Substitutions in a minibinder against a Hyphomicrobiales response regulator

The target is a response regulator from Hyphomicrobiales.

Target sequence: MSLEGVSIILVEDDPIMGESLVQRLGLEGAEVVWFRSRGEASHGLAGASADVVICDIRLPDGTGEDVFLHAGRSGPIPPFLFMTAFADIDQAVRLMKAGAGDYIAKPFEMQKLLARVLGILGERHGRTAQIPDLKLVRGEAERALIERTIAETGGRIGEAARRLNVSRTTLWSRMKVLGVAGPRSVQKTEHGPGRLSK

Starting binder sequence: VSEELRIIDNIIEILAQILDKLMERLNKSDDPDERKIIKIQLKIIIELLKILQKIKKKLQKKKKKRKKKKKKKKKR

Backbone model:
């Protein structure tokens, strides 16, 4: 799927990983601005516009959380996609609750990263289409309902499924298709569809 | 020119797949020696991609130039 015309801010301190990501996203057509530290990113975001920020949670002079919170003090910011290690999952969950866009756990396949970026951009997909894409709009509404219901049930997937009048297997499948992160799904590389919260 | 572009696109696709795999391996690795080797491999892949993208841009410009010359000849 193409990222032609997409503006991305990347926050990644490793010079090799950062350049690899810039190159790879550029092959998809994205224009990437790359910052290598919390300080650079916090300063650069103050005057920049982008469609999405891809940000490592661990940075040499702070965290991606610091970047997100600092930028939010200055007004509306673009959605953040956080790159997390397994050990940072609790931080990723806090950031999602604070209104960050999404997260992706390391190690990730590049195709999964691209899909997450496209999912975040879904709200802007209609700018090149006539009337908003009905499939996309329906998907976003369904995602919002599922996320709200999971939050209301304290992350209990079984209770959320009952409230939504679907099976647990169906809810898990819809969460996967829609890219909904549940409390346990931040560790999802170990688990498949249909797992019940226990 | 079109055949050359097709070949270059195929090579770029292969290198992108290698880049993706190396990035995933770097994220998985805790071994400093393995990480160092992977980083060297990544640098090589990145430089190859930059070279191929330059060549691709040159060939794309040649293709556009040839199309413009053909249109001028038909007008005369």
């Amino acid at each position: 799927m193409s990222l032609e015309g997409v503006s991305i801010i990347l926050v990644e301190d490793d010079p090799i990983m950062g350049e690899s990501l810039v190159q790879r996203l550029g092959l998809e057509g994205a224009e990437v601005v790359w910052f290598r530290s919390r300080g650079e990113a916090s300063h650069g975001l103050a005057g920049a516009s982008a469609d999405v920020v891809i940000c490592d949670i661990r940075l040499p002079d702070g965290t991606g959380e610091d970047v997100f919170l600092h930028a939010g003090r200055s007004g509306p910011i673009p959605p953040f996609l956080f790159m997390t290690a397994f050990a940072d999952i609790d931080q990723a969950v806090r950031l999602m609750k604070a209104g960050a866009g999404d997260y992706i756990a390391k190690p990730f396949e590049m195709q999964k990263l691209l899909a997450r970026v496209l999912g975040i951009l879904g709200e802007r997909h209609g700018r090149t289409a006539q009337i908003p894409d009905l499939k996309l709009v329906r998907g976003e509404a369904e995602r919002a309902l599922i996320e709200r219901t999971i939050a209301e049930t304290g992350g209990r997937i079984g209770e959320a499924a009952r409230r939504l009048n679907v099976s647990r297997t169906t809810l898990w499948s819809r969460m996967k298709v829609l890219g909904v992160a549940g409390p346990r799904s931040v560790q999802k590389t170990e688990h498949g569809p249909g797992r019940l919260s226990k | 020119v079109s055949e050359e572009l097709r070949i270059i696109d195929n090579i770029i696709e292969i290198l992108a797949q290698i880049l993706d795999k190396l990035m995933e391996r770097l994220n998985k690795s805790d071994d400093p020696d393995e990480r160092k080797i992977i980083k060297i491999q990544l640098k090589i892949i990145i430089e190859l991609l930059k070279i191929l993208q330059k060549i691709k841009k040159k060939l794309q410009k040649k293709k556009k130039k040839r199309k413009k010359k053909k249109k001028k000849k038909k007008k005369r």

All structures and binding effects described here are computed rather than measured.

1. If the binder takes on A16L and K43H, its engagement with the target will likely be severely impaired. In the starting design, A16 on the binder's first helix lies against target R24, and K43 on its second helix touches target I16. The variant cannot be placed reliably, so its contacts are unknown. Leucine may crowd a spot that suits alanine, but either substitution could be responsible.

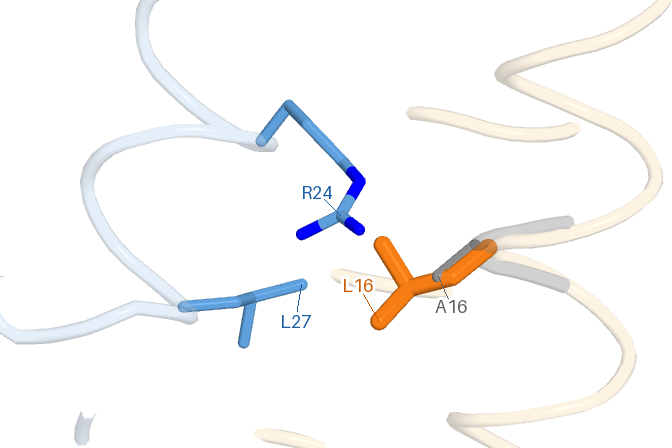
A16L near target R24 and L27, with the old side chain gray, the new one orange and target residues blue. These views use one predicted model apiece and draw its polar contacts as dashes; only those that persist from model to model count as bonds in the text.

2. Versus the running best, still the starting design, K39R with L42I is predicted to bind about equally well. On the second helix, arginine keeps lysine's salt bridge to target D14, and both positions still touch target I16. Preserving the charge at one site and the hydrophobic bulk at the other seems to change little. The pair is not kept.

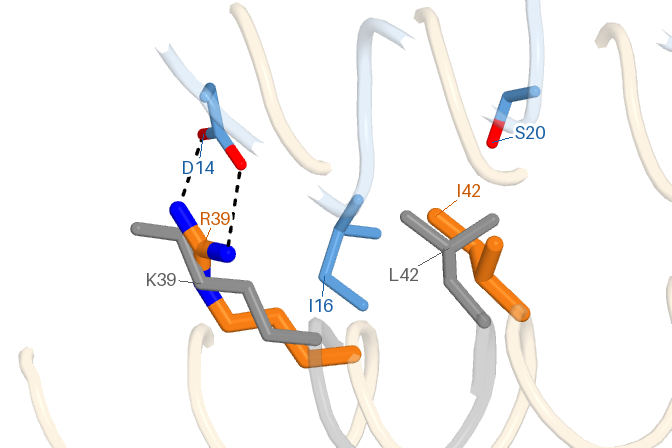
K39R and L42I beside target D14, I16 and S20.

3. When D20S and I46T are introduced, the modelled complex is much weaker. Binder D20 forms a salt bridge with target R24, which serine replaces with a hydrogen bond while still touching target M110. Threonine retains the contacts of binder I46 with target E19 and S20 and adds Q23, but offers less hydrophobic surface. Losing either the charge pair or that surface could explain the drop, and both substitutions are set aside.

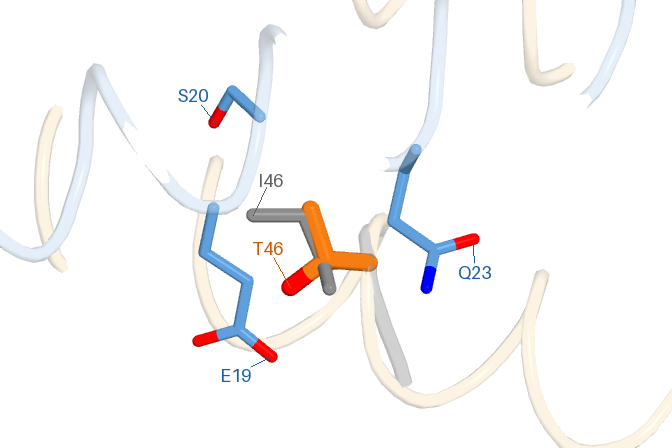
I46T with target E19, S20 and Q23, the old binder overlaid on the new pose.

4. With K28L and K39L, the binder likely ranks far below the running best. The leucines still touch target P107 and I16, respectively, but the salt bridge from binder position 39 to target D14 disappears, and binder L19 loses target S20. The missing charge is a plausible cause, although this step cannot separate the two substitutions.

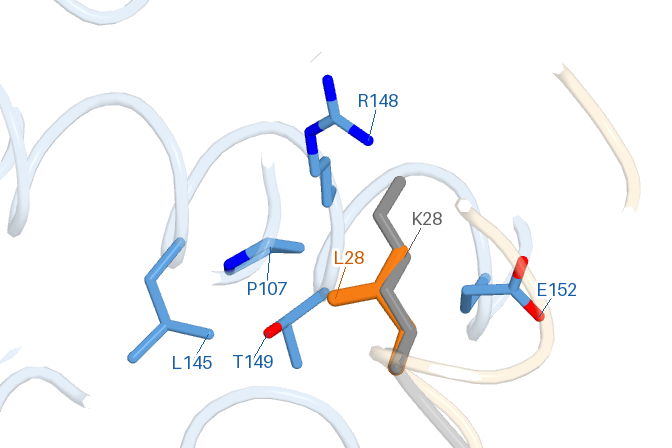
K28L with target P107, L145, R148, T149 and E152, the old binder overlaid on the new pose.

5. The predicted outcome of K39R and K68G is a gain in binding. Binder R39 pairs with target D14 and rests against I16, as lysine does. Position 68, far along the second helix, has no stable target contact before or after, and binder K43 loses its contact with target I16. These contacts do not explain the gain, and since K39R also belongs to the neutral pair in step 2, it cannot take sole credit. Both substitutions enter the running best.

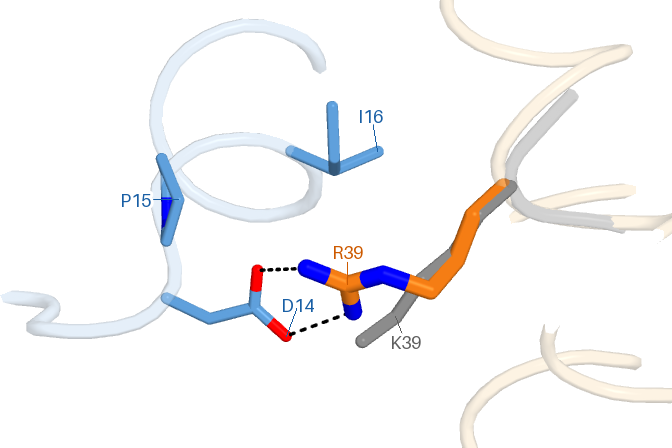
K39R with target D14, P15 and I16, the old binder overlaid on the new pose.

6. If the binder takes on E24D and L42V, its engagement will likely be greatly impaired. Binder E24, on the first helix, sits near the similarly charged target E109, while binder L42 leans on target I16. Both side chains become shorter, but the variant has no trustworthy bound structure to show what goes wrong. Neither substitution is kept.

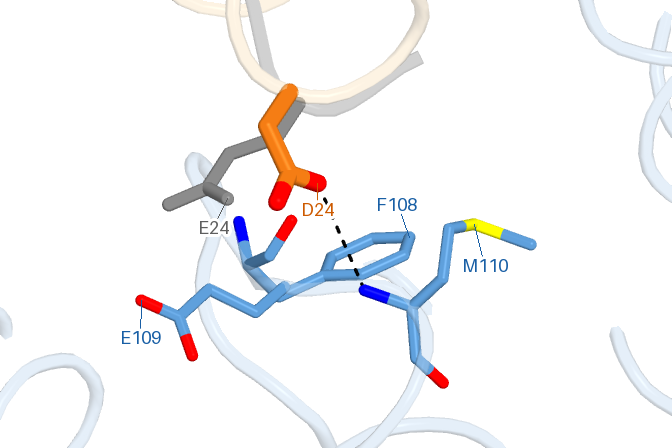
E24D near target F108, E109 and M110.

7. Versus the running best, E24D with K28R is predicted to bind worse. Binder position 28 trades its contact with target P107 for a salt bridge to E109, and binder K43 regains target I16. However, binder D24 now presses against that same E109. Repulsion between the acids, or loss of the proline contact, may outweigh the new bridge.

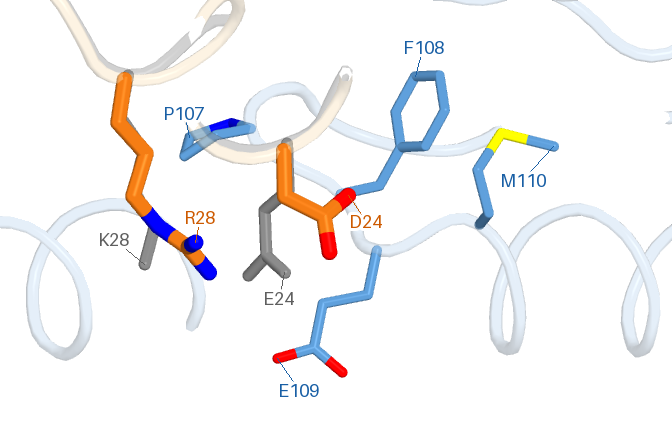
E24D and K28R beside target P107, F108, E109 and M110.

8. When L19M and E24Q are introduced, the predicted strength of the complex is essentially no different. On the first helix, methionine meets target S20 and R24 just as leucine does. Glutamine removes the negative charge near target E109 and touches F108. Relieving a repulsion sounds helpful, yet the pair shows no net benefit and is not carried forward.

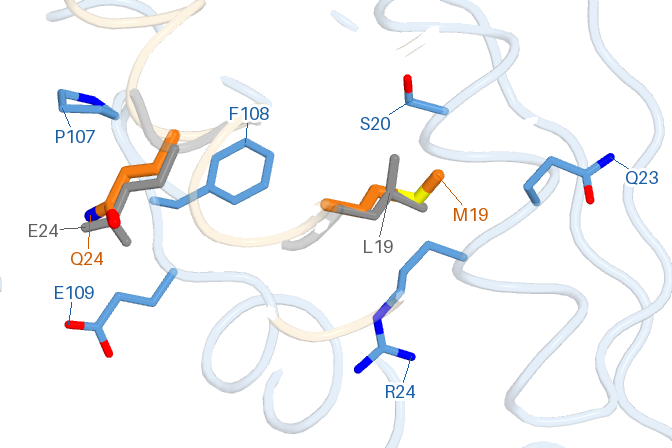
L19M and E24Q with target S20, Q23, R24, P107, F108 and E109.

9. With I12A and L19Q, the binder likely ranks far below the running best. Binder I12, on the first helix, lies against target L27, which alanine hardly reaches. Glutamine keeps target S20 and hydrogen-bonds to Q23, but gives up R24. Elsewhere, binder M23 loses target M110, binder K43 regains target I16, and binder I46 gains a backbone hydrogen bond with target Q23. The new polar contacts apparently cannot repay the lost packing.

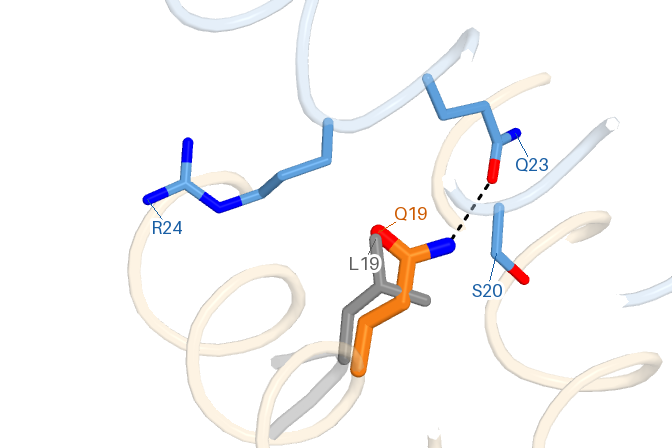
L19Q beside target S20, Q23 and R24.

10. The predicted outcome of L19V and K50R is a large loss of binding. The shorter valine touches target R24 but no longer S20. On the second helix, arginine keeps the salt bridge to target E19 but loses Q23. Binder M23 also loses target M110, while binder E47 no longer sits near the like charge of target E19. Thinner packing may be the cause, and the pair is discarded.

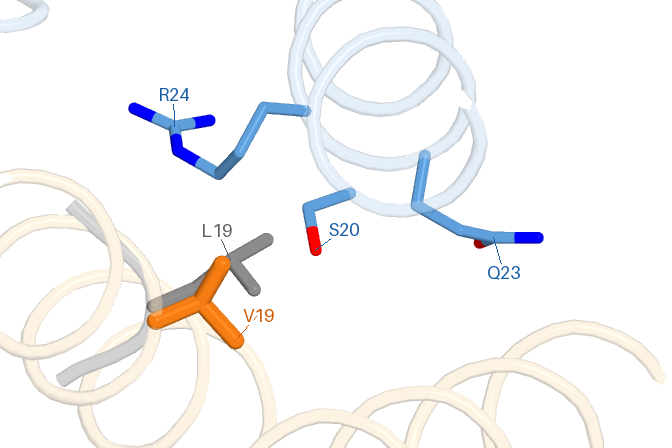
L19V beside target S20, Q23 and R24.

11. If the binder takes on N27M, its engagement will likely be enhanced. In the running best, this first-helix asparagine touches K106 and P107 in a target loop. Methionine keeps both and also reaches target F108, and binder K43 regains target I16. A longer, flexible, nonpolar side chain probably suits the proline and aromatic rings better than a short amide does. Made alone, N27M earns the credit and joins the running best.

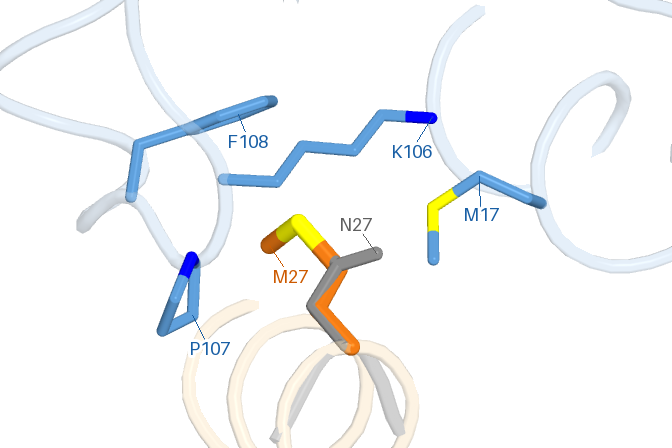
N27M with target M17, K106, P107 and F108.

12. Versus the running best, L19M is expected to bind about equally well. Methionine again preserves the contacts with target S20 and R24. This isolates what step 8 suggests: a flexible hydrophobic side chain of similar size is tolerated here. Leucine stays.

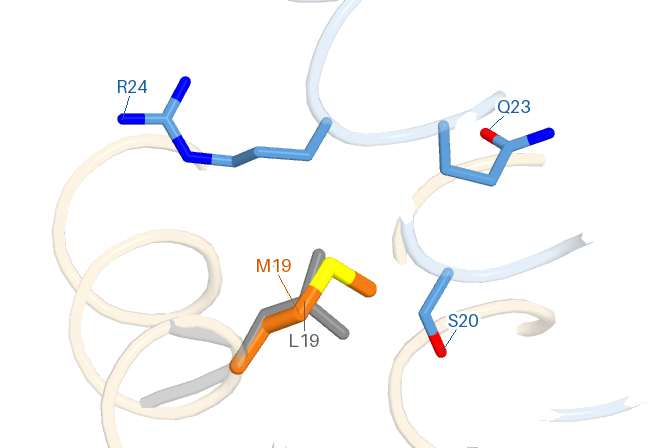
L19M beside target S20, Q23 and R24.

13. When L42A is introduced, the modelled complex is about as tight as before. Leucine rests on target I16, whereas alanine only grazes I16 and S20. Binder L26 picks up target I16 and binder M27 picks up target M17, while binder M23 loses target R24 and M110. The added contacts may offset the losses. L42A is not kept.

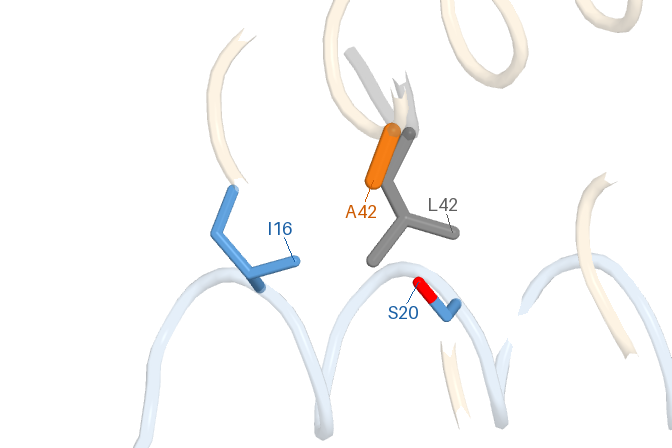
L42A near target I16 and S20.

14. With L19F, the binder likely ranks far below the running best. Phenylalanine still touches target S20 and R24, but binder I12 loses target L27, and binder A16 and M23 both lose target R24. Binder L26 and M27 gain target I16 and M17, respectively, and binder R35 forms a salt bridge with target D14. The rigid ring seems to pry part of the first helix away, at a cost these gains do not cover.

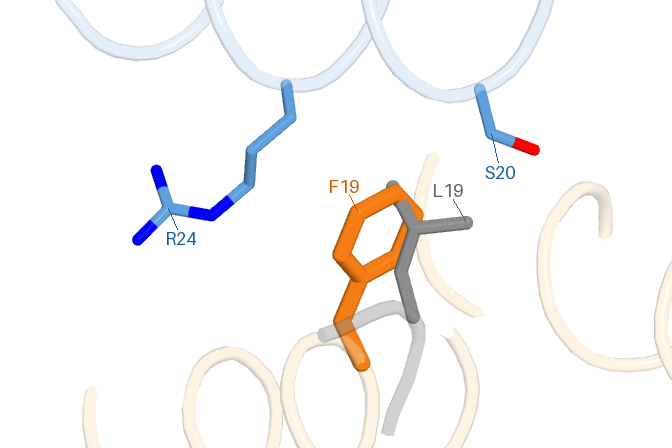
L19F beside target S20 and R24.

15. The predicted outcome of E24D and Q53Y is a loss of binding. Aspartate is now clear of target E109 but only brushes P107 and F108. Binder Q53, on the second helix, lies against target L27, which tyrosine scarcely touches despite its size. Every pair containing E24D fares worse, which casts suspicion on it without isolating it. Neither substitution is kept.

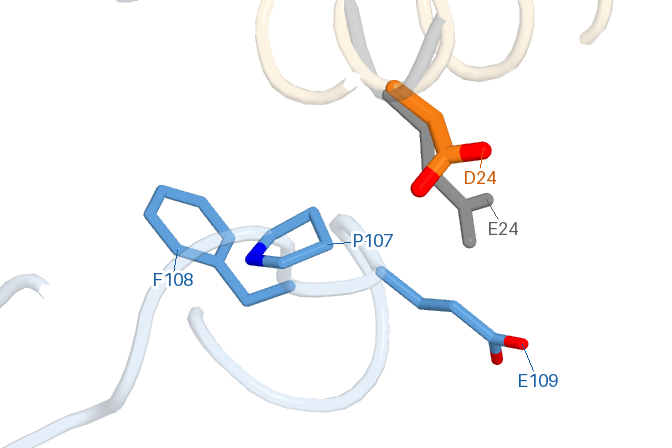
E24D near target P107, F108 and E109.

The best design overall comes from step 11. It carries N27M, K39R and K68G and is predicted to bind far better than the start, with a confidently modelled interface.

Final binder sequence: VSEELRIIDNIIEILAQILDKLMERLMKSDDPDERKIIRIQLKIIIELLKILQKIKKKLQKKKKKRKGKKKKKKKR

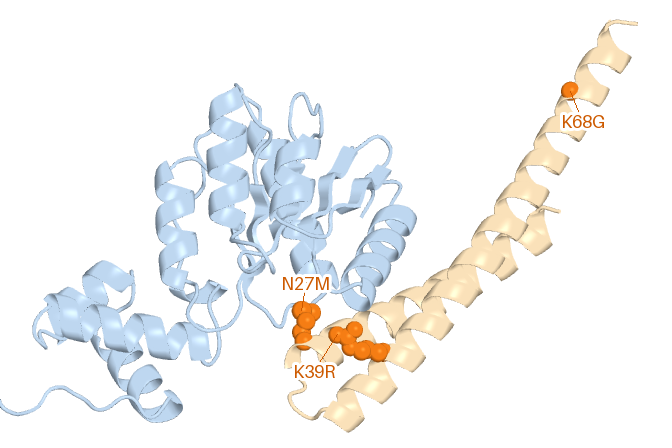
The whole final complex, with the target pale blue, the binder pale orange and side chains that differ from the start as orange spheres.

The predictions favor two binder helices covering the target's helical surface from I16 to L27, with the first also reaching the K106 to F108 loop. Binder M23 sits centrally, against target M17, S20, L21, R24 and M110, although no step tests it. The clearest preferences in the binder are methionine at 27 and leucine or methionine at 19. Paired substitutions suggest, less firmly, keeping a small residue at 16, isoleucine at 12 and 46, an acid at 20 for target R24, and a positive charge at 39 for target D14. Binder K50 supplies another salt bridge, to target E19, while binder position 42 tolerates alanine.

The predictions disfavor phenylalanine at binder position 19 and, on paired evidence, valine or glutamine there and aspartate at 24. They also caution against giving up existing packing for a new hydrogen bond or salt bridge.